Researcher: The target is a UPF0033 domain-containing protein from Gammaproteobacteria: MSDAVLRPEACDAELDASGLNCPLPLLKAKMELNRLASGAVLKVISTDAGSQRDFRTFARLAGHELLHEEVEAGIYRYWLRKA

The starting nanobody, numbered sequentially along its chain, is: QVQLVETGGGLVQPGGSLRLSCTASGFTSNIVYMRWVRQAPGKGLEWLSGIIVYDGMTTYADSVKGRFTISRDNAKNTLYLQMNSLQPDDTAVYFCAADSGEYDSSGNPYFGMEYWGQGTQVTVSS

This is the structural model for those sequences.
Amino acid sequence: MSDAVLRPEACDAELDASGLNCPLPLLKAKMELNRLASGAVLKVISTDAGSQRDFRTFARLAGHELLHEEVEAGIYRYWLRKA
Amino acid sequence: QVQLVETGGGLVQPGGSLRLSCTASGFTSNIVYMRWVRQAPGKGLEWLSGIIVYDGMTTYADSVKGRFTISRDNAKNTLYLQMNSLQPDDTAVYFCAADSGEYDSSGNPYFGMEYWGQGTQVTVSS
């Protein structure tokens, strides 16, 4: 029985990194986050399965908050709040 | 170990131009992202522009888009910031920063070390 999935309703920026392979989704996300203010939310879309560990590791080491992640049919979505 | 050294700062009149340089030395092969950041008197750090070393993609803060251009010379390990149409509000210490890329045991990339230069002063005054 699935529970309701809580997804941030708004994001301050969106990065579509679909079709890109490691390490490009992470590099582009870093570039986008650098231009955002603290507390802003970036949504990232990727089609690279390896991106899950990439974004989990990046968020933890950089101190950003990974608010939510989704996977559906090879499409990976991440919501990161900039520290 | 990577060292970054900025040069090219100075005093310029409003409307003027200046080109900053940042030379990277040491073990630079793992650098994957470079950027310019400034700090105006009494203010926090403001990211201005960045470049991905791998594919050369650049992006800019809205405050400098159209006036500033980031570029990189791979042969010289040198990052540039061309600043045009400078105004008094652009007065700040300008820093170069770089991030190294690392890989975990599963081959996934992540950012390892962050390196910063000493900064170079830019003053825009009539």

Where do they meet?

Modeller: On a mostly helical surface, where the target's hydrophobic P23, L24, L26, L27, M31 and F58 lie among its positively charged K28, K30 and R53. All three binding loops, CDR1 to CDR3, take part. Every structure and outcome here is computed rather than measured.

Researcher: What does G50H+Y54N, in CDR2, do?

Modeller: The modelled interaction gets weaker. G50 grazes target M31 and Y54 rests against target L24, but the variant has no reliable pose, so neither swap can be singled out.

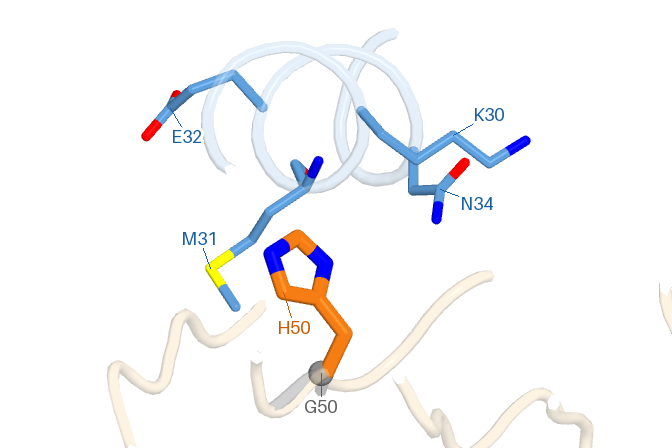
G50H laid onto the earlier pose near target K30, M31, E32 and N34, with the old side chain gray, the new orange and the target's blue. The close-ups each come from a single predicted structure, whose polar contacts are dashed; the text counts only contacts that most of the models share.

Researcher: And V32A, in CDR1?

Modeller: It also weakens the predicted interaction. V32 contacts target L27, which alanine may be too short to cover, though the variant's placement is uncertain.

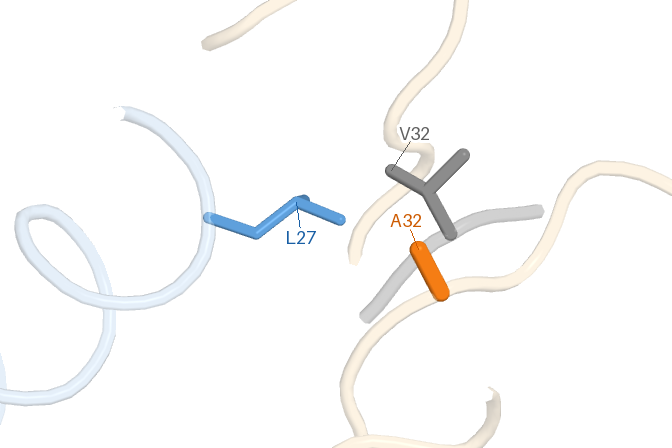
V32A beside target L27.

Researcher: What about V32P+M57E+S106E, one swap per loop?

Modeller: The modelled interaction gets much stronger, making this the current lead. P32 keeps the contact with target L27. E57 still lies against target M31 and turns a packing contact with K28 into a salt bridge, while E106 forms another with target R53, which serine only brushed. Charge pairing plausibly helps, but the three swaps share the credit.

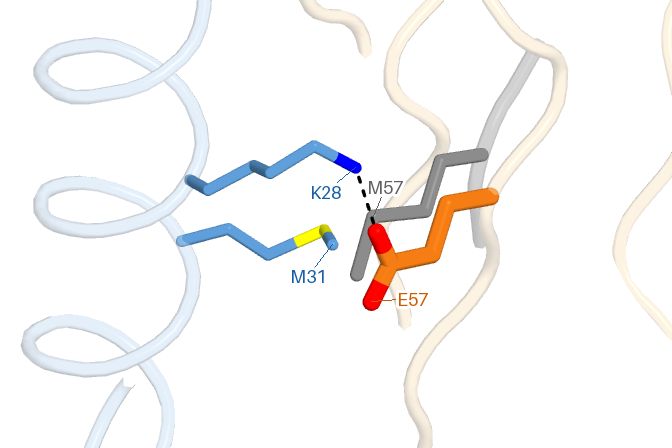
M57E with target K28 and M31.

Researcher: How does N108V, in CDR3, fare on that background?

Modeller: Predicted strength is about unchanged, so the current lead stays. Valine keeps target R53 and adds D54 and T57, without evident benefit.

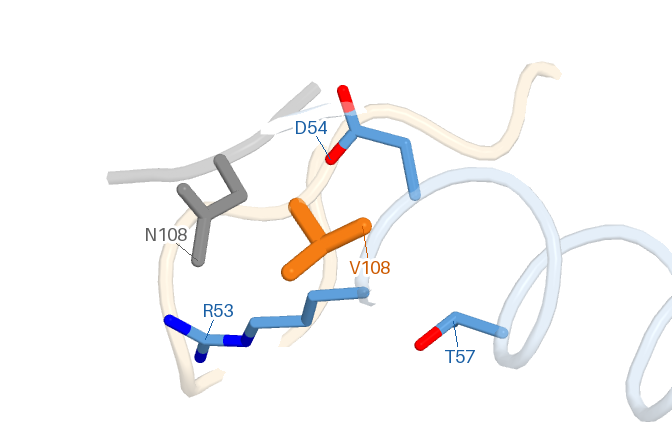
N108V with target R53, D54 and T57.

Researcher: And Y33Q+N108Y?

Modeller: The modelled interaction is much weaker. In CDR1, Y33 spans target K30, M31 and N34 and hydrogen-bonds to N34, whereas glutamine meets only L27. Position 108 still touches target R53, so losing Y33 is the likelier cause.

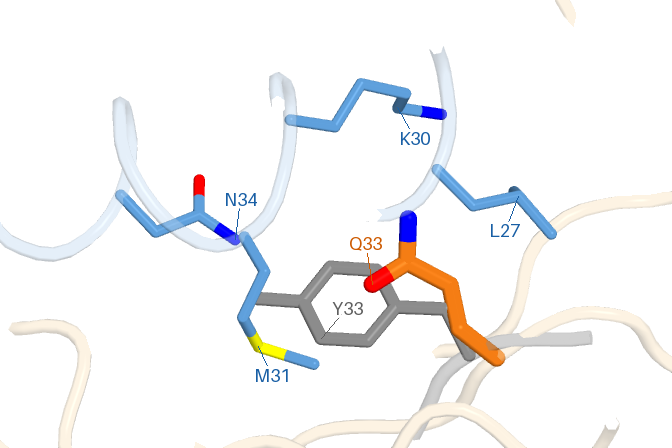
Y33Q with target L27, K30, M31 and N34.

Researcher: What happens with P32A+P109L?

Modeller: This round greatly weakens the predicted interaction. A32 hardly reaches target L27. In CDR3, position 109 moves from target C22 to P23 and L26, and binder F111 loses its backbone hydrogen bond to target K30. Removing two prolines might also loosen the loops.

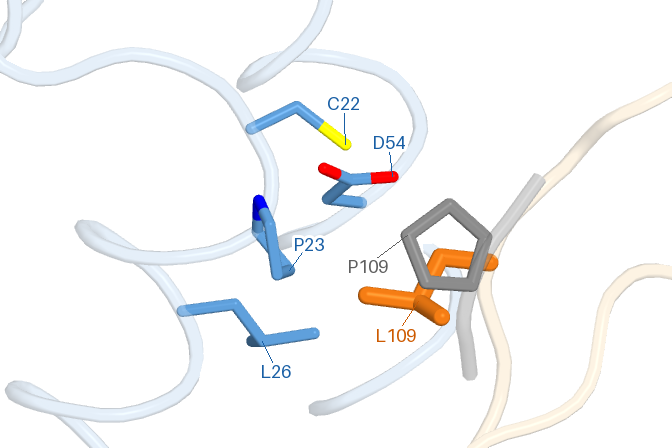
P109L with target C22, P23, L26 and D54.

Researcher: And P109F alone?

Modeller: The modelled interaction strengthens, and F109 joins the current lead. Where proline touched target C22, the ring covers P23, L26 and L27, a nonpolar patch that seems to suit it. Binder F111 now lies against target K30 and F58, giving up P23 and its hydrogen bond to K30.

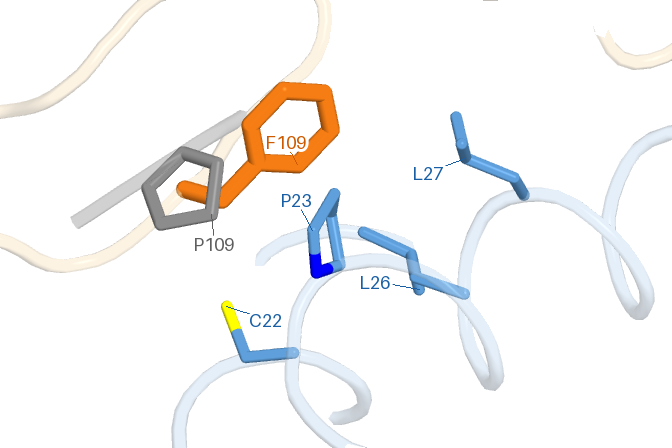
P109F with target C22, P23, L26 and L27.

Researcher: What does S105G do?

Modeller: Predicted strength holds level, and the swap is not kept. Neither residue at this CDR3 position makes lasting contact with the target.

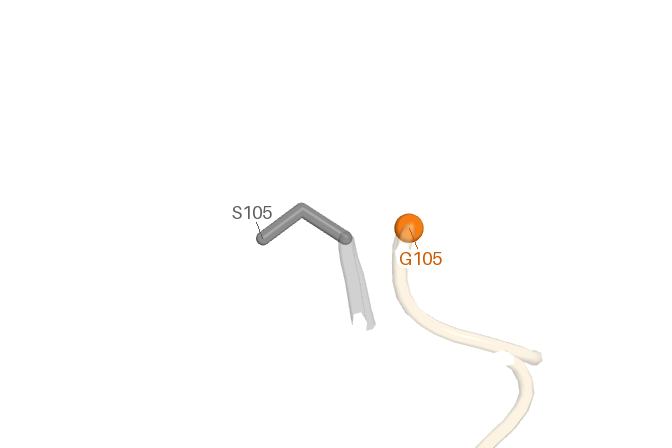
S105G, with no target residue close enough to draw.

Researcher: How about Y54K+D99N+D104Q?

Modeller: The computed interaction becomes far weaker, with no dependable pose. In the current lead, Y54 covers target P23, L24 and L27, and CDR3's D99 pairs with target K30, while D104 has no steady partner. All three swaps make the binder more positive, which probably suits this site poorly.

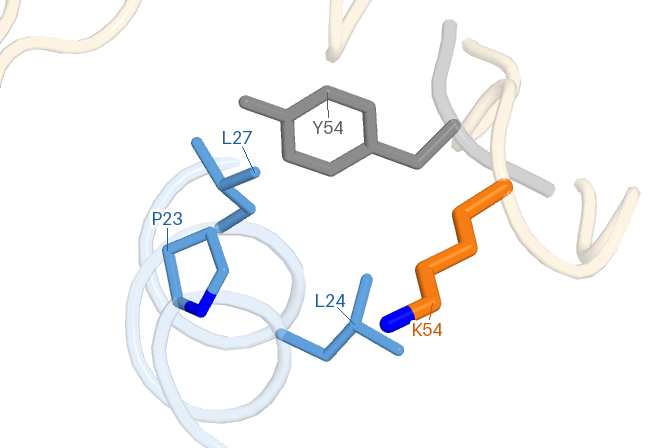
Y54K with target P23, L24 and L27.

Researcher: And G101L, in CDR3?

Modeller: The modelled interaction is about as strong as before, so the current lead stands. Leucine reaches target P23, where glycine had no stable contact, but binder F109 trades target L26 and L27 for C22. The changes may cancel.

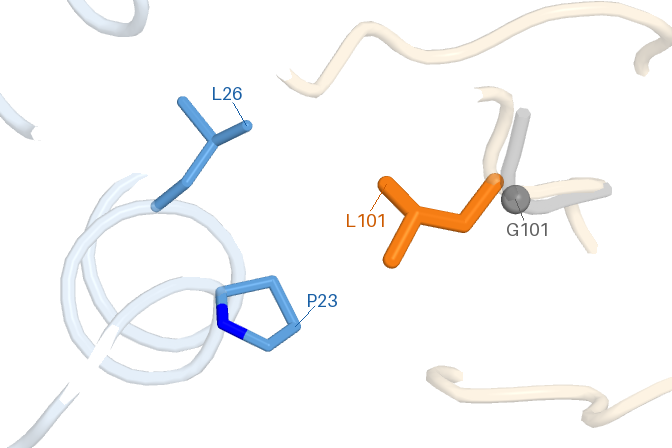
G101L with target P23 and L26.

Researcher: What comes of Y33F+F109L?

Modeller: A much weaker predicted interaction. F33 keeps tyrosine's packing but lacks the hydroxyl, and the hydrogen bond to target N34 disappears. L109 retains target P23 but loses L26 and L27. Either swap could contribute.

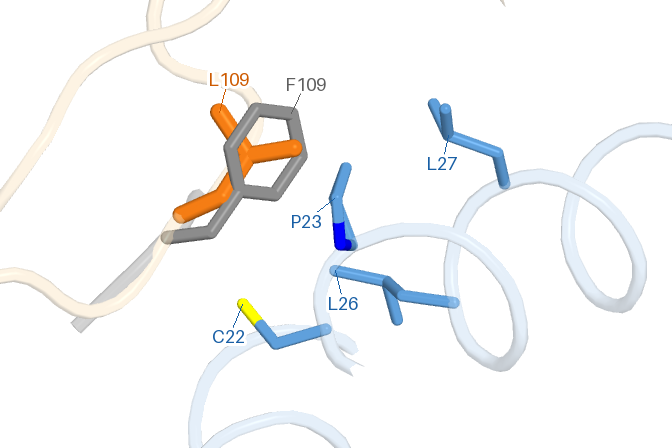
F109L with target C22, P23, L26 and L27.

Researcher: And D55N+F111M?

Modeller: The modelled interaction weakens sharply. In CDR2, neutral N55 loses the salt bridge to target K28 and only skims L24. M111 holds target L27 and F58 but lets go of L26 and K30. This round cannot separate those losses.

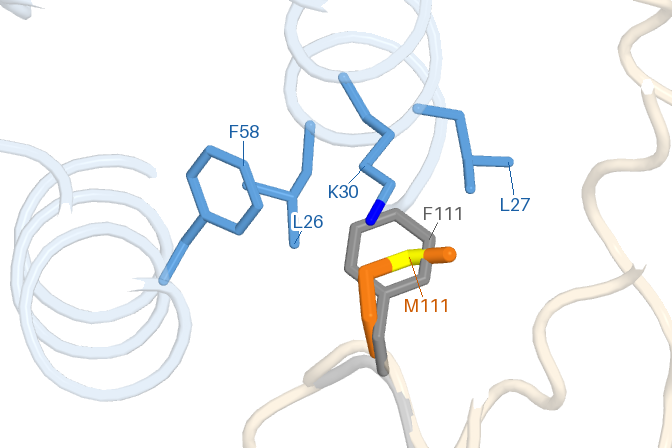
F111M with target L26, L27, K30 and F58.

Researcher: What does F109L do by itself?

Modeller: It leaves the predicted interaction much weaker. Leucine still touches target P23 and L27, losing only L26. That is a small contact change for so large an effect, and it suggests that the ring's size or flat shape matters beyond hydrophobicity.

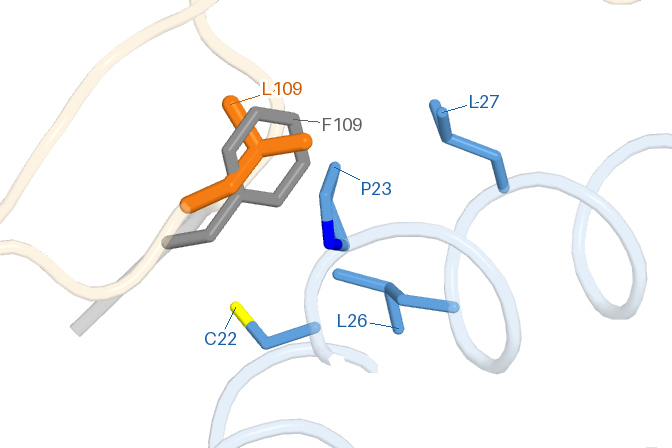
F109L beside target C22, P23, L26 and L27.

Researcher: And D55E?

Modeller: The computed interaction gets weaker. Glutamate keeps the salt bridge to target K28 and adds contact with L24, so the contacts don't explain it.

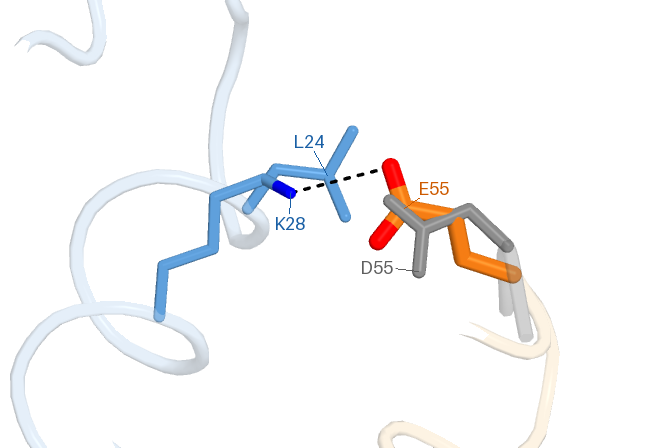
D55E with target L24 and K28.

Researcher: How does G50A fare?

Modeller: The modelled interaction is far weaker. Both residues merely graze target M31, but binder Y33 loses its packing against target N34. Even a methyl group here may crowd neighbouring side chains.

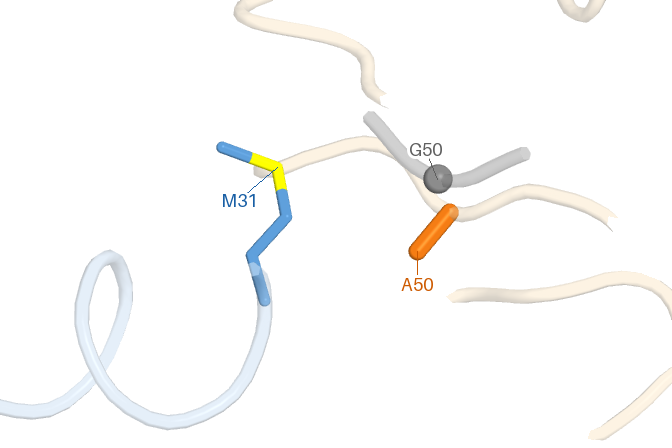
G50A near target M31.

Researcher: What about T59V+D104E+F111L?

Modeller: Predicted strength hardly moves, and none is carried forward. In CDR2, V59 keeps target M31 but loses R35, while E104 stays out of contact. L111 keeps target L27 and K30, dropping L26 and F58. The binder's framework W47 gains target M31, perhaps compensating.

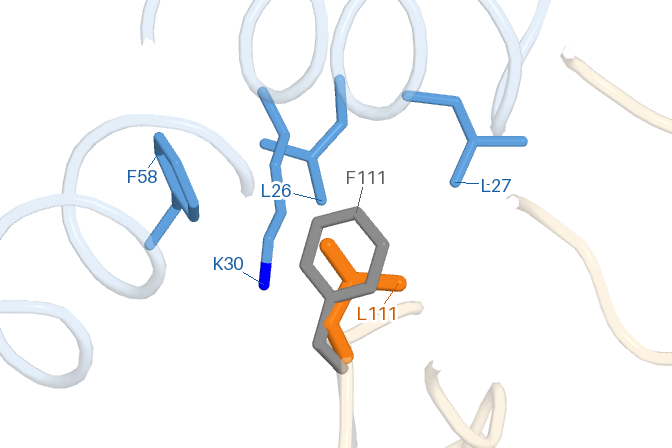
F111L with target L26, L27, K30 and F58.

Researcher: And P32I+Y33W+Y103F?

Modeller: Together they make the modelled interaction much weaker. I32 still meets target L27, and CDR3's F103 settles against target C22 and P23, where tyrosine only brushed P23. W33 keeps its packing but loses the hydrogen bond to target N34. Binder E57 and T59 also lose target M31 and R35 respectively, possibly displaced by the larger ring.

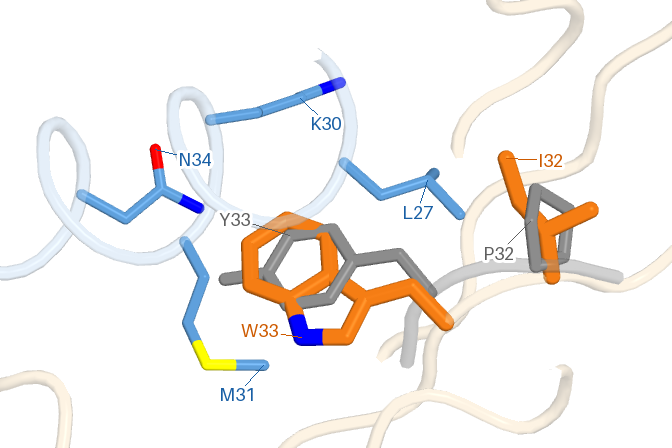
Y33W and P32I with target L27, K30, M31 and N34.

Researcher: What happens with I52Y+Y103R+F111I?

Modeller: The predicted interaction weakens greatly. In the current lead, CDR2's I52 sits on target L27 and M31, Y103 skims target P23, and F111 spans target L26, L27, K30 and F58. The variant cannot be placed reliably, leaving the cause open.

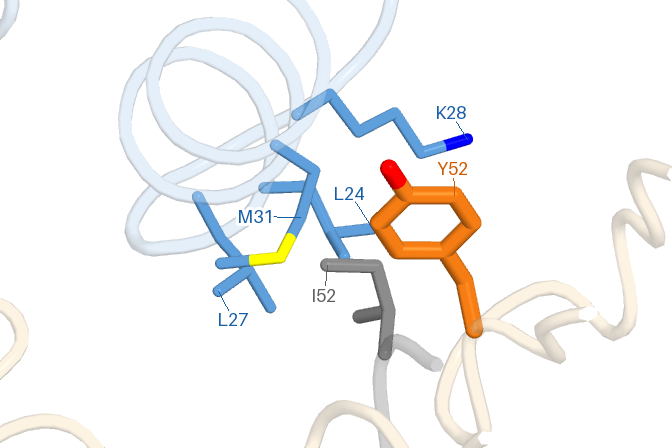
I52Y with target L24, L27, K28 and M31.

Researcher: And G101L+N108V?

Modeller: The modelled interaction gets stronger and both are kept, although neither helped alone. L101 gains target P23, and V108 adds target T57 to R53. Binder E106 gains a backbone hydrogen bond to target R53, while F109 again trades target L26 and L27 for C22. Together the swaps may seat CDR3 better.

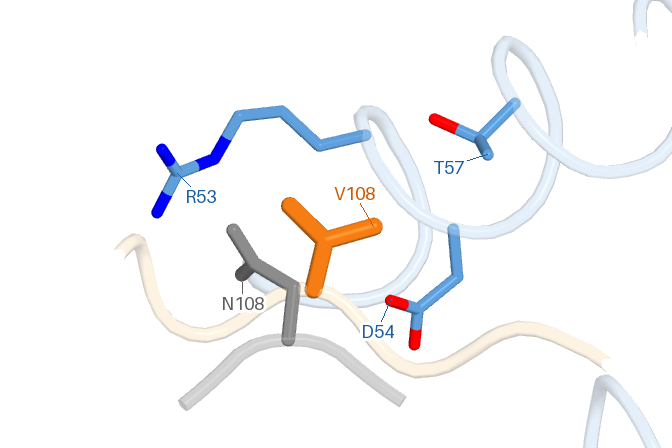
N108V with target R53, D54 and T57.

Researcher: Which design is best overall?

Modeller: That one, V32P+M57E+G101L+S106E+N108V+P109F. Its interface is confidently predicted, and its modelled interaction is much stronger than the starting design's: QVQLVETGGGLVQPGGSLRLSCTASGFTSNIPYMRWVRQAPGKGLEWLSGIIVYDGETTYADSVKGRFTISRDNAKNTLYLQMNSLQPDDTAVYFCAADSLEYDSEGVFYFGMEYWGQGTQVTVSS

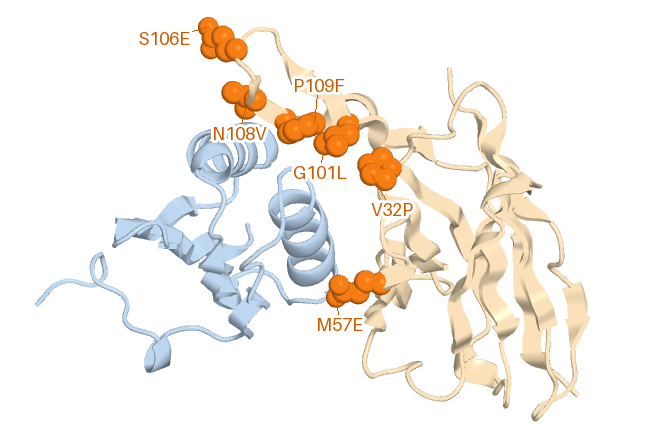
The final complex, with the target pale blue, the binder pale orange and changed side chains as orange spheres.

Researcher: So what does this target want from a binder?

Modeller: The predictions favor nonpolar cover for the target's stretch from C22 to M31, supplied by binder P32, I52, Y54, L101, F109 and F111. The case for an aromatic ring is clearest at 109, whereas 111 tolerates leucine in one combination. L101 and V108 help as a pair.

They also favor acidic residues facing the target's positive charges: D55 and E57 at target K28, D99 at target K30, and E106 near target R53. Tyrosine appears to suit binder position 33, combining packing with a hydrogen bond to target N34, although it is never swapped alone.

They disfavor adding a side chain at G50, shrinking position 32 to alanine, lengthening D55, putting leucine at 109 and, less certainly, removing the acidic partners of the target's lysines.